# Designing a minibinder for CbiX

The target is the bacterial cobalamin biosynthesis protein CbiX.

Target sequence: MPDTKTNKRALILVDHGSNVAEANGVLAEVANEIRQRGAGFDIVEYCHMEIASPTMEEAFQKCAELGAGEVVVHPYFLVPGRHSGFDIPAMAKEAAEKFPNLKHTVTDPLGLHEKIVDVVLERVSSVCWTKG

Starting binder: SKEERIRRLRVEKDRLSRETLRLAGRLDAARRRGDNRRADAIVPRLTDAMEDLKIVGRKLERLTGKPQSYEAILNPAWEIIQKYKREKAAQ

Folding the sequences together gives this model.
């Protein structure tokens, strides 16, 4: 009989990282919101390219310890650039070297998307002008 | 030994740096000629060399505690790849 518990799916969110702790906390909150929704991932983690923990290697390690067979890495960036298009894929490849049984894929960043535009419009629509 | 690992990584970093610069130059030349077939063949080789260079550079930084100057090679190579992709998409 196959043991299906060894093939969990993990999501890792990654941003640049910041000296400002509150900024780093936003990514952790996004990861927590996704985790609560279930979204097809057994494991949801986050990491930072630089400056703050956890690092990409630490996130991969944790996913492996939790039984992941597959990791999807999502660059949490509003626009494509060298970080999302090259650096993060290279860092994921490096981290994956230590876990040869763990498959990984890096997705596109958030980028231009109808839902991102919707958030922008919602934010600006809340401005209330009063006549004096 | 640690010193032997550092020595081997330095040799590999130098090789990858030269290979990245060479491939970037060849991609840029193929792009200028409009030779998309050759450019398409070069892009994956250049990308692989760039990835390996970043990884080797990061390993050297951890082992030596000293910054490595591979970014000066990676930035222009990345820009040439993006320029080619934009021009190809506009055709």
């Amino acid at each position: 009989m196959p043991d299906t518990k060894t093939n969990k799916r993990a999501l890792i969110l990654v941003d640049h990282g910041s000296n400002v702790a509150e900024a780093n906390g936003v990514l952790a909150e996004v990861a927590n919101e996704i985790r609560q929704r279930g979204a097809g991932f057994d494991i949801v983690e986050y990491c930072h390219m630089e400056i703050a923990s956890p690092t990409m290697e630490e996130a991969f390690q944790k996913c492996a310890e939790l039984g992941a067979g597959e990791v999807v890495v999502h660059p949490y960036f509003l626009v494509p650039g060298r970080h999302s298009g090259f650096d993060i894929p290279a860092m994921a490849k490096e981290a994956a070297e230590k876990f040869p049984n763990l498959k990984h894929t890096v997705t596109d960043p958030l980028g231009l998307h109808e839902k991102i535009v919707d958030v922008v419009l919602e934010r600006v629509s809340s401005v209330c002008w009063t006549k004096g | 030994s640690k010193e032997e690992r550092i020595r081997r990584l330095r040799v590999e970093k130098d090789r990858l740096s030269r290979e990245t610069l060479r491939l970037a130059g060849r991609l840029d030349a193929a792009r200028r000629r409009g030779d998309n077939r050759r450019a398409d063949a070069i892009v994956p080789r250049l990308t692989d060399a760039m990835e390996d260079l970043k990884i080797v550079g990061r390993k050297l930084e951890r082992l030596t505690g000293k910054p490595q100057s591979y970014e000066a090679i990676l930035n222009p190579a990345w820009e040439i790849i993006q320029k080619y992709k934009r021009e190809k998409a506009a055709q």

All structures and outcomes here are computed predictions, not measurements, and real binding may differ.

## Variant 1

Are R58F, R62Q and E71T together harmful or helpful to the complex?

Prediction: Very harmful. The binder's R58 and R62 (helix 2) form salt bridges with target E94, and its E71 (helix 3) with target R82. Neutralizing all three leaves no reliable pose, suggesting that these charges matter collectively.

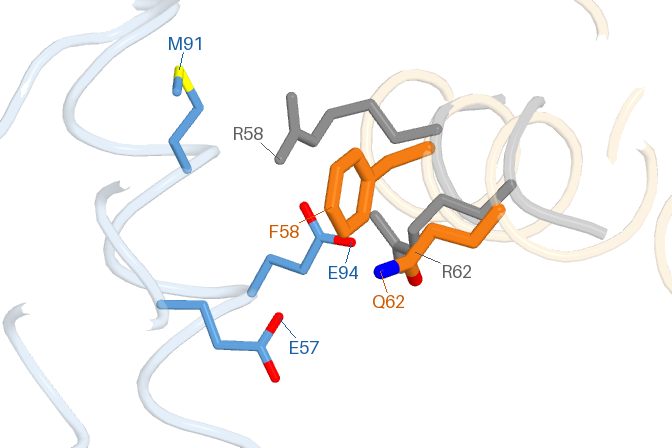
R58F and R62Q overlaid on the earlier pose near target M91 and E94, with old side chains gray, new ones orange and target residues blue. The close-ups each come from a single predicted structure, whose polar contacts are dashed; some don't hold up in repeat predictions, and the text doesn't count them.

## Variant 2

Would you expect D52P, I55V and R58L to loosen the binder's hold?

Prediction: No, it is about unchanged, and the starting design remains the lead. In helix 2, P52 loses the bridge to target K93, V55 keeps only its packing on target E94, and L58 packs on target E50 and M91. Binder R58 and R62 no longer bridge to E94, but new pairings may compensate: binder K59 switches from target E97 to E94, and binder K54 reaches target E50.

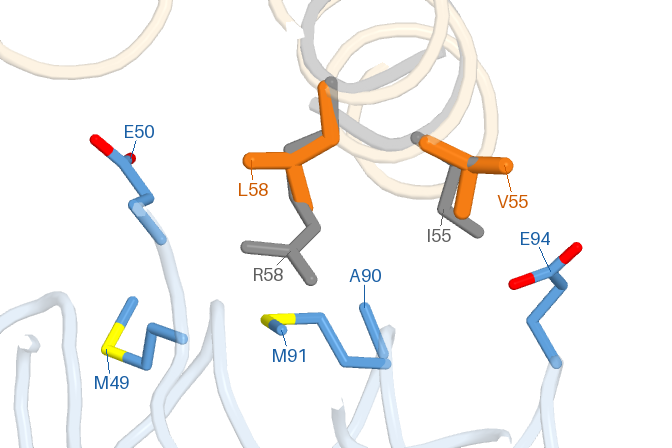
R58L and I55V near target E50, M91 and E94, with the old binder overlaid on the new pose.

## Variant 3

Do M50S and K54M compromise binding relative to the current lead?

Prediction: Yes, and the pose becomes uncertain. Both helix 2 residues pack on target F86 in the lead, and K54 also bridges to target D87. Small, polar serine probably covers that aromatic ring poorly, though either mutation could be responsible.

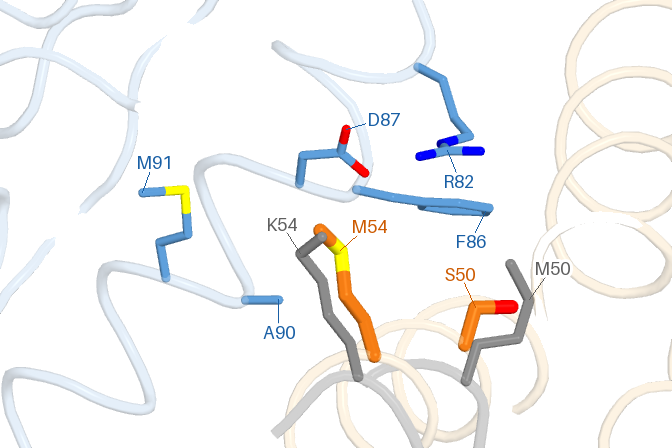
K54M and M50S near target R82, F86 and D87.

## Variant 4

Do I55R and E71G harm or help the complex?

Prediction: They harm it greatly, leaving no dependable pose. Binder I55 packs on target K93 and E94, where arginine may be too long and too near the lysine's charge. Glycine removes the bridge to target R82 and may destabilize helix 3.

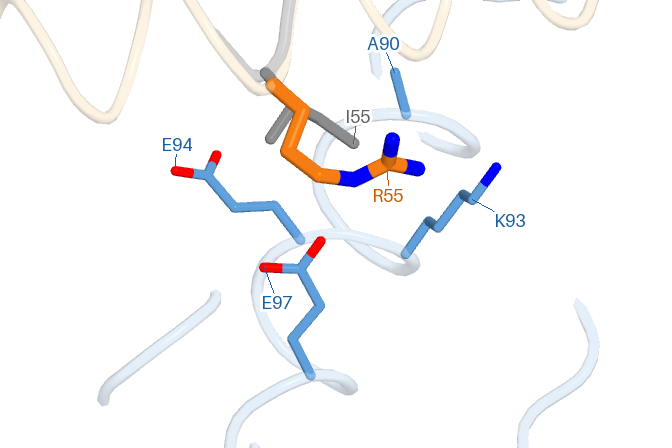
I55R overlaid on the earlier pose near target K93 and E94.

## Variant 5

Would you expect A49V and K54M to weaken the binder's grip?

Prediction: No, they tighten it, and this becomes the current lead. Binder M54 retains the packing on target F86 and D87, giving up the D87 bridge but also escaping a like charge, target R82. That relief may explain the gain, although V49 in helix 2 could contribute without a steady target contact. M50S now looks the likelier problem in variant 3.

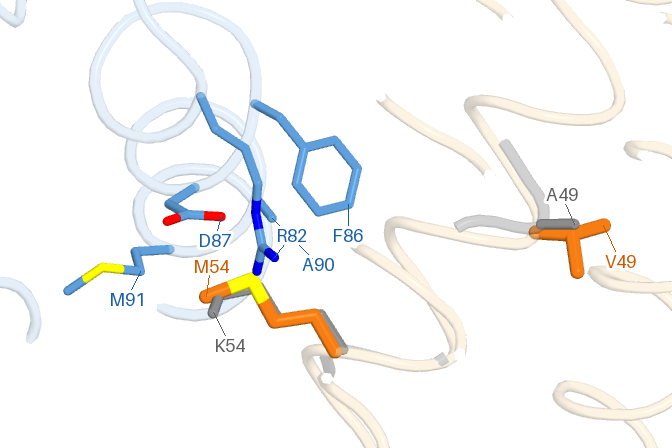
K54M and A49V near target R82, F86 and D87.

## Variant 6

Do E51R and R58W compromise binding compared with the current lead?

Prediction: Yes, severely, and no pose is trustworthy. Binder E51, in helix 2, packs on target F86 and A90 and pairs with K93, which arginine would be expected to repel. Tryptophan at 58 cannot bridge to target E94 and may crowd M91.

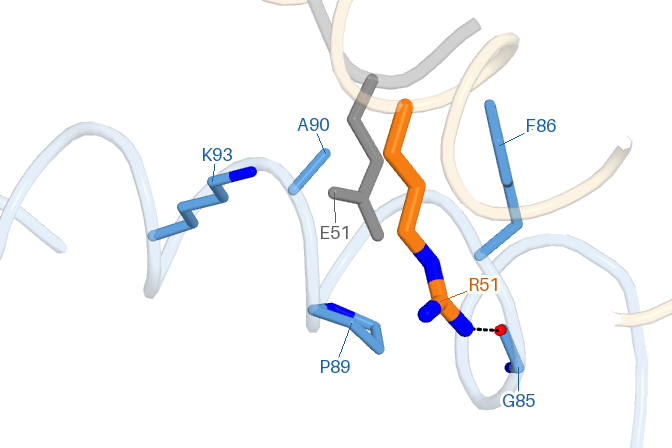
E51R near target F86, A90 and K93.

## Variant 7

Are M50L, R62N and E71D harmful or helpful?

Prediction: Very harmful, with no settled placement. Branched leucine may fit target F86 less well than flexible methionine. Asparagine removes a charge facing target E94, while aspartate keeps its charge but may fall short of target R82.

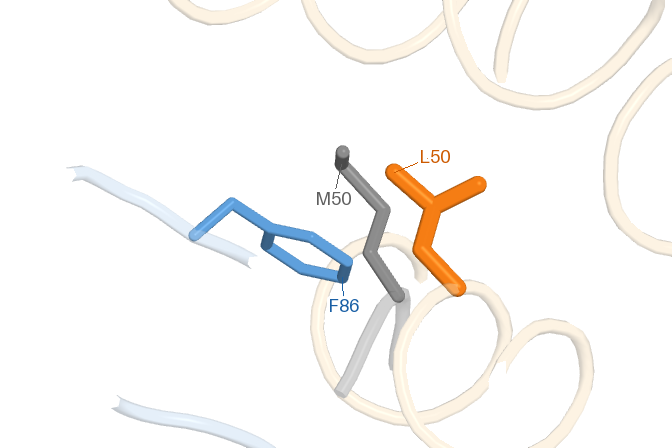
M50L beside target F86.

## Variant 8

Should E51R and M54W loosen the binder's hold?

Prediction: Yes, it loosens, and the pose is unreliable. Arginine again replaces the acidic partner of target K93, while tryptophan may be too bulky where methionine lies against target F86 and D87.

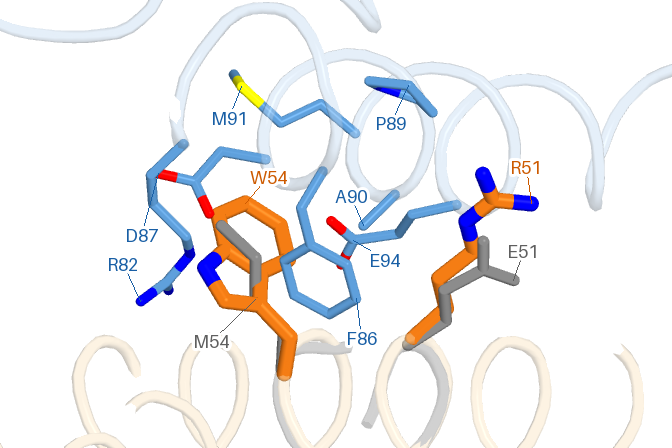
M54W and E51R near target F86, D87 and A90.

## Variant 9

Is binding compromised by I55N and K59W?

Prediction: Yes, badly, and no convincing pose emerges. Polar asparagine probably packs less well than isoleucine along target K93 and E94. Tryptophan also removes the salt bridge from binder K59, in helix 2, to target E97.

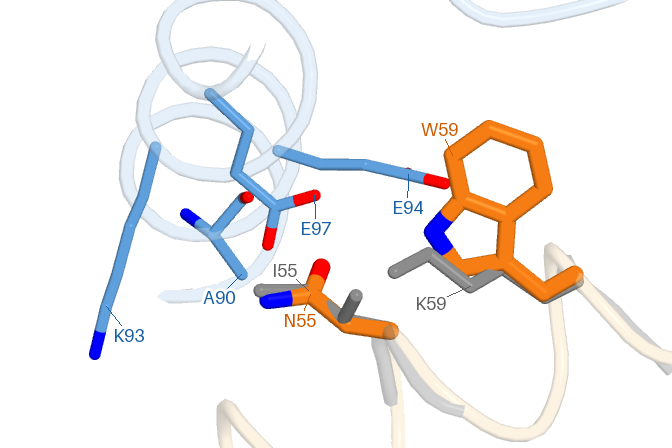
I55N and K59W overlaid on the earlier pose near target K93, E94 and E97.

## Variant 10

Do R62M and L74F hurt or help the complex?

Prediction: They hurt it greatly, leaving the binder's position uncertain. Methionine cannot replace arginine's bridge to target E94. Binder L74, in helix 3, packs on target R82 and F86, where a rigid ring may not fit.

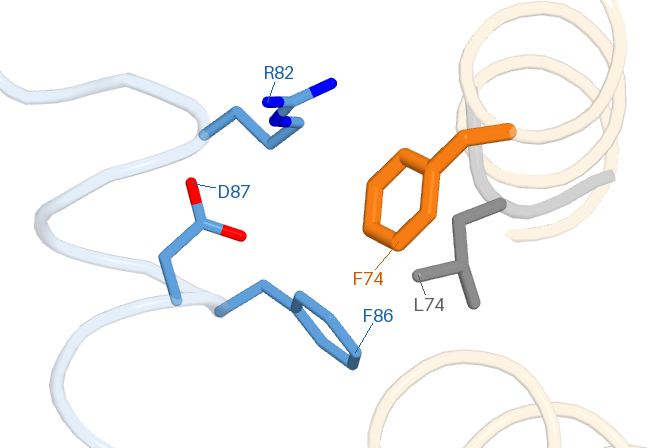
L74F near target R82, F86 and D87.

## Variant 11

Would you expect E51K, D52E and R58I to loosen the hold?

Prediction: Yes, drastically, with no reliable pose. Binder E51 and D52 both pair with target K93; one now reverses its charge and the other lengthens. Isoleucine drops a bridge to target E94, but so does leucine in variant 2, making that loss an incomplete explanation.

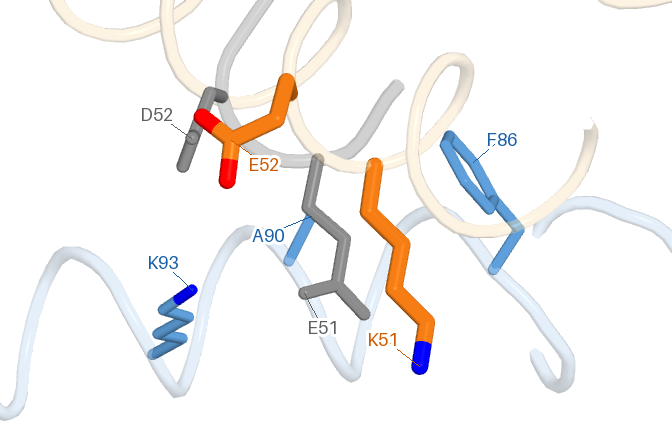
E51K and D52E near target F86, A90 and K93.

## Variant 12

Do I55M and R58F compromise binding against the current lead?

Prediction: Yes, severely, and the pose is unresolved. Methionine alters the shape packed on target K93 and E94, while phenylalanine replaces the arginine spanning target M91 and E94. Evidently, staying hydrophobic at 55 and adding a ring at 58 does not suffice.

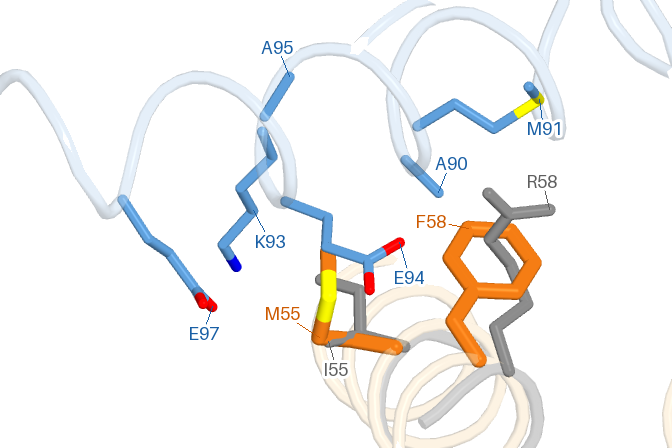
R58F and I55M overlaid on the earlier pose near target M91, K93 and E94.

## Variant 13

Are E51Q and R58V harmful or helpful to the complex?

Prediction: Harmful. Binder Q51 still packs on target F86 and A90 but loses the K93 bridge. Short V58 only grazes target E94, giving up both that bridge and the packing on M91. Either loss could matter.

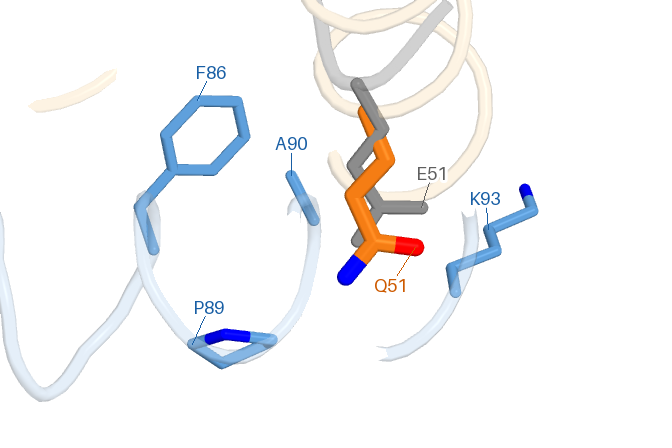
E51Q near target F86, A90 and K93.

## Variant 14

Would you expect E51Q and P76Y to loosen the binder's grip?

Prediction: No, they tighten it greatly, giving a new lead. Binder Q51 packs on target F86, A90 and K93 without a salt bridge. Y76 makes no steady target contact, but replacing proline may stabilize helix 3. Neither mutation can claim sole credit, though R58V now seems the likelier liability in variant 13.

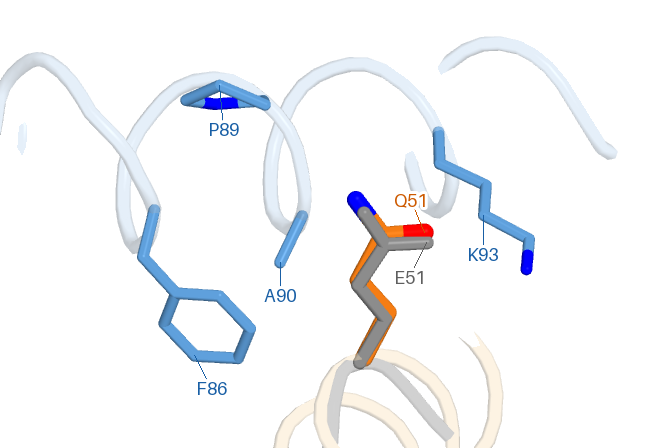
E51Q beside target F86, P89, A90 and K93.

## Variant 15

Do M50F and I55M compromise binding relative to the current lead?

Prediction: Yes, heavily, and no dependable pose remains. Phenylalanine may be too rigid for methionine's place against target F86. I55M, facing target K93 and E94, accompanies a large loss again, hinting that a branched side chain fits better.

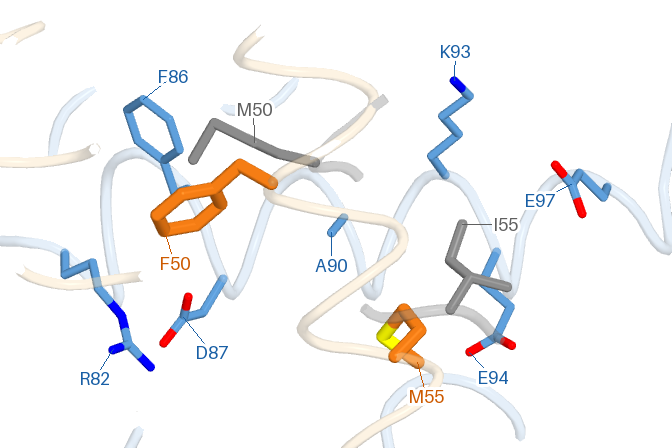
I55M and M50F near target F86, K93 and E94.

## Variant 16

Do V56A, S69N and A72G harm or help the complex?

Prediction: They help, and this becomes the current lead. These binder positions, in helix 2, a loop and helix 3 respectively, have no steady target contact before or after. Binder M54 loses some packing, on target A90, so the contacts do not explain the gain.

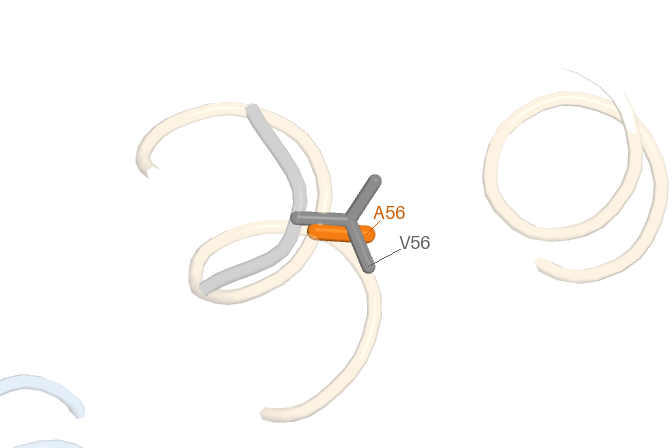
V56A, with no target residue close enough to be drawn.

## What the target wants

Variant 16 is the best design overall, with a confidently modelled interface and far better predicted binding than the start. It carries A49V, E51Q, K54M, V56A, S69N, A72G and P76Y.

Final binder: SKEERIRRLRVEKDRLSRETLRLAGRLDAARRRGDNRRADAIVPRLTDVMQDLMIAGRKLERLTGKPQNYEGILNYAWEIIQKYKREKAAQ

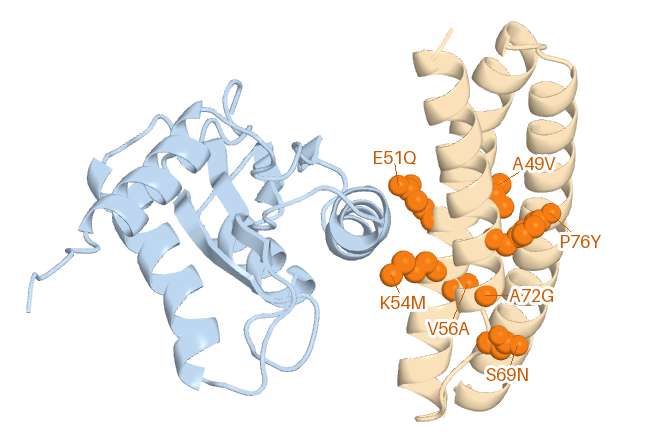
The final complex, with the target pale blue, the binder pale orange and side chains that differ from the start as orange spheres.

Because mutations always come in groups, individual preferences are inferred. The predictions favor surrounding target F86 with binder M50, Q51, M54, L74 and W78. Flexible methionines appear to suit 50 and 54, and neutral glutamine suits 51. Branched I55 packs along target K93 and E94, with valine tolerated in one combination.

Around this patch, the predictions favor complementary charges: binder D52 with target K93, R58 and R62 with E94, K59 with E97, and E71 with R82. Binder N75 adds a hydrogen bond to target R82, and binder R58 also packs on target M91. Not every bridge is essential, and positions away from the interface may contribute too.

The predictions argue against positive charge at binder position 51, new aromatic rings at 50, 54, 58, 59 or 74, polar or longer side chains at 55, and removing several salt bridges without forming replacements.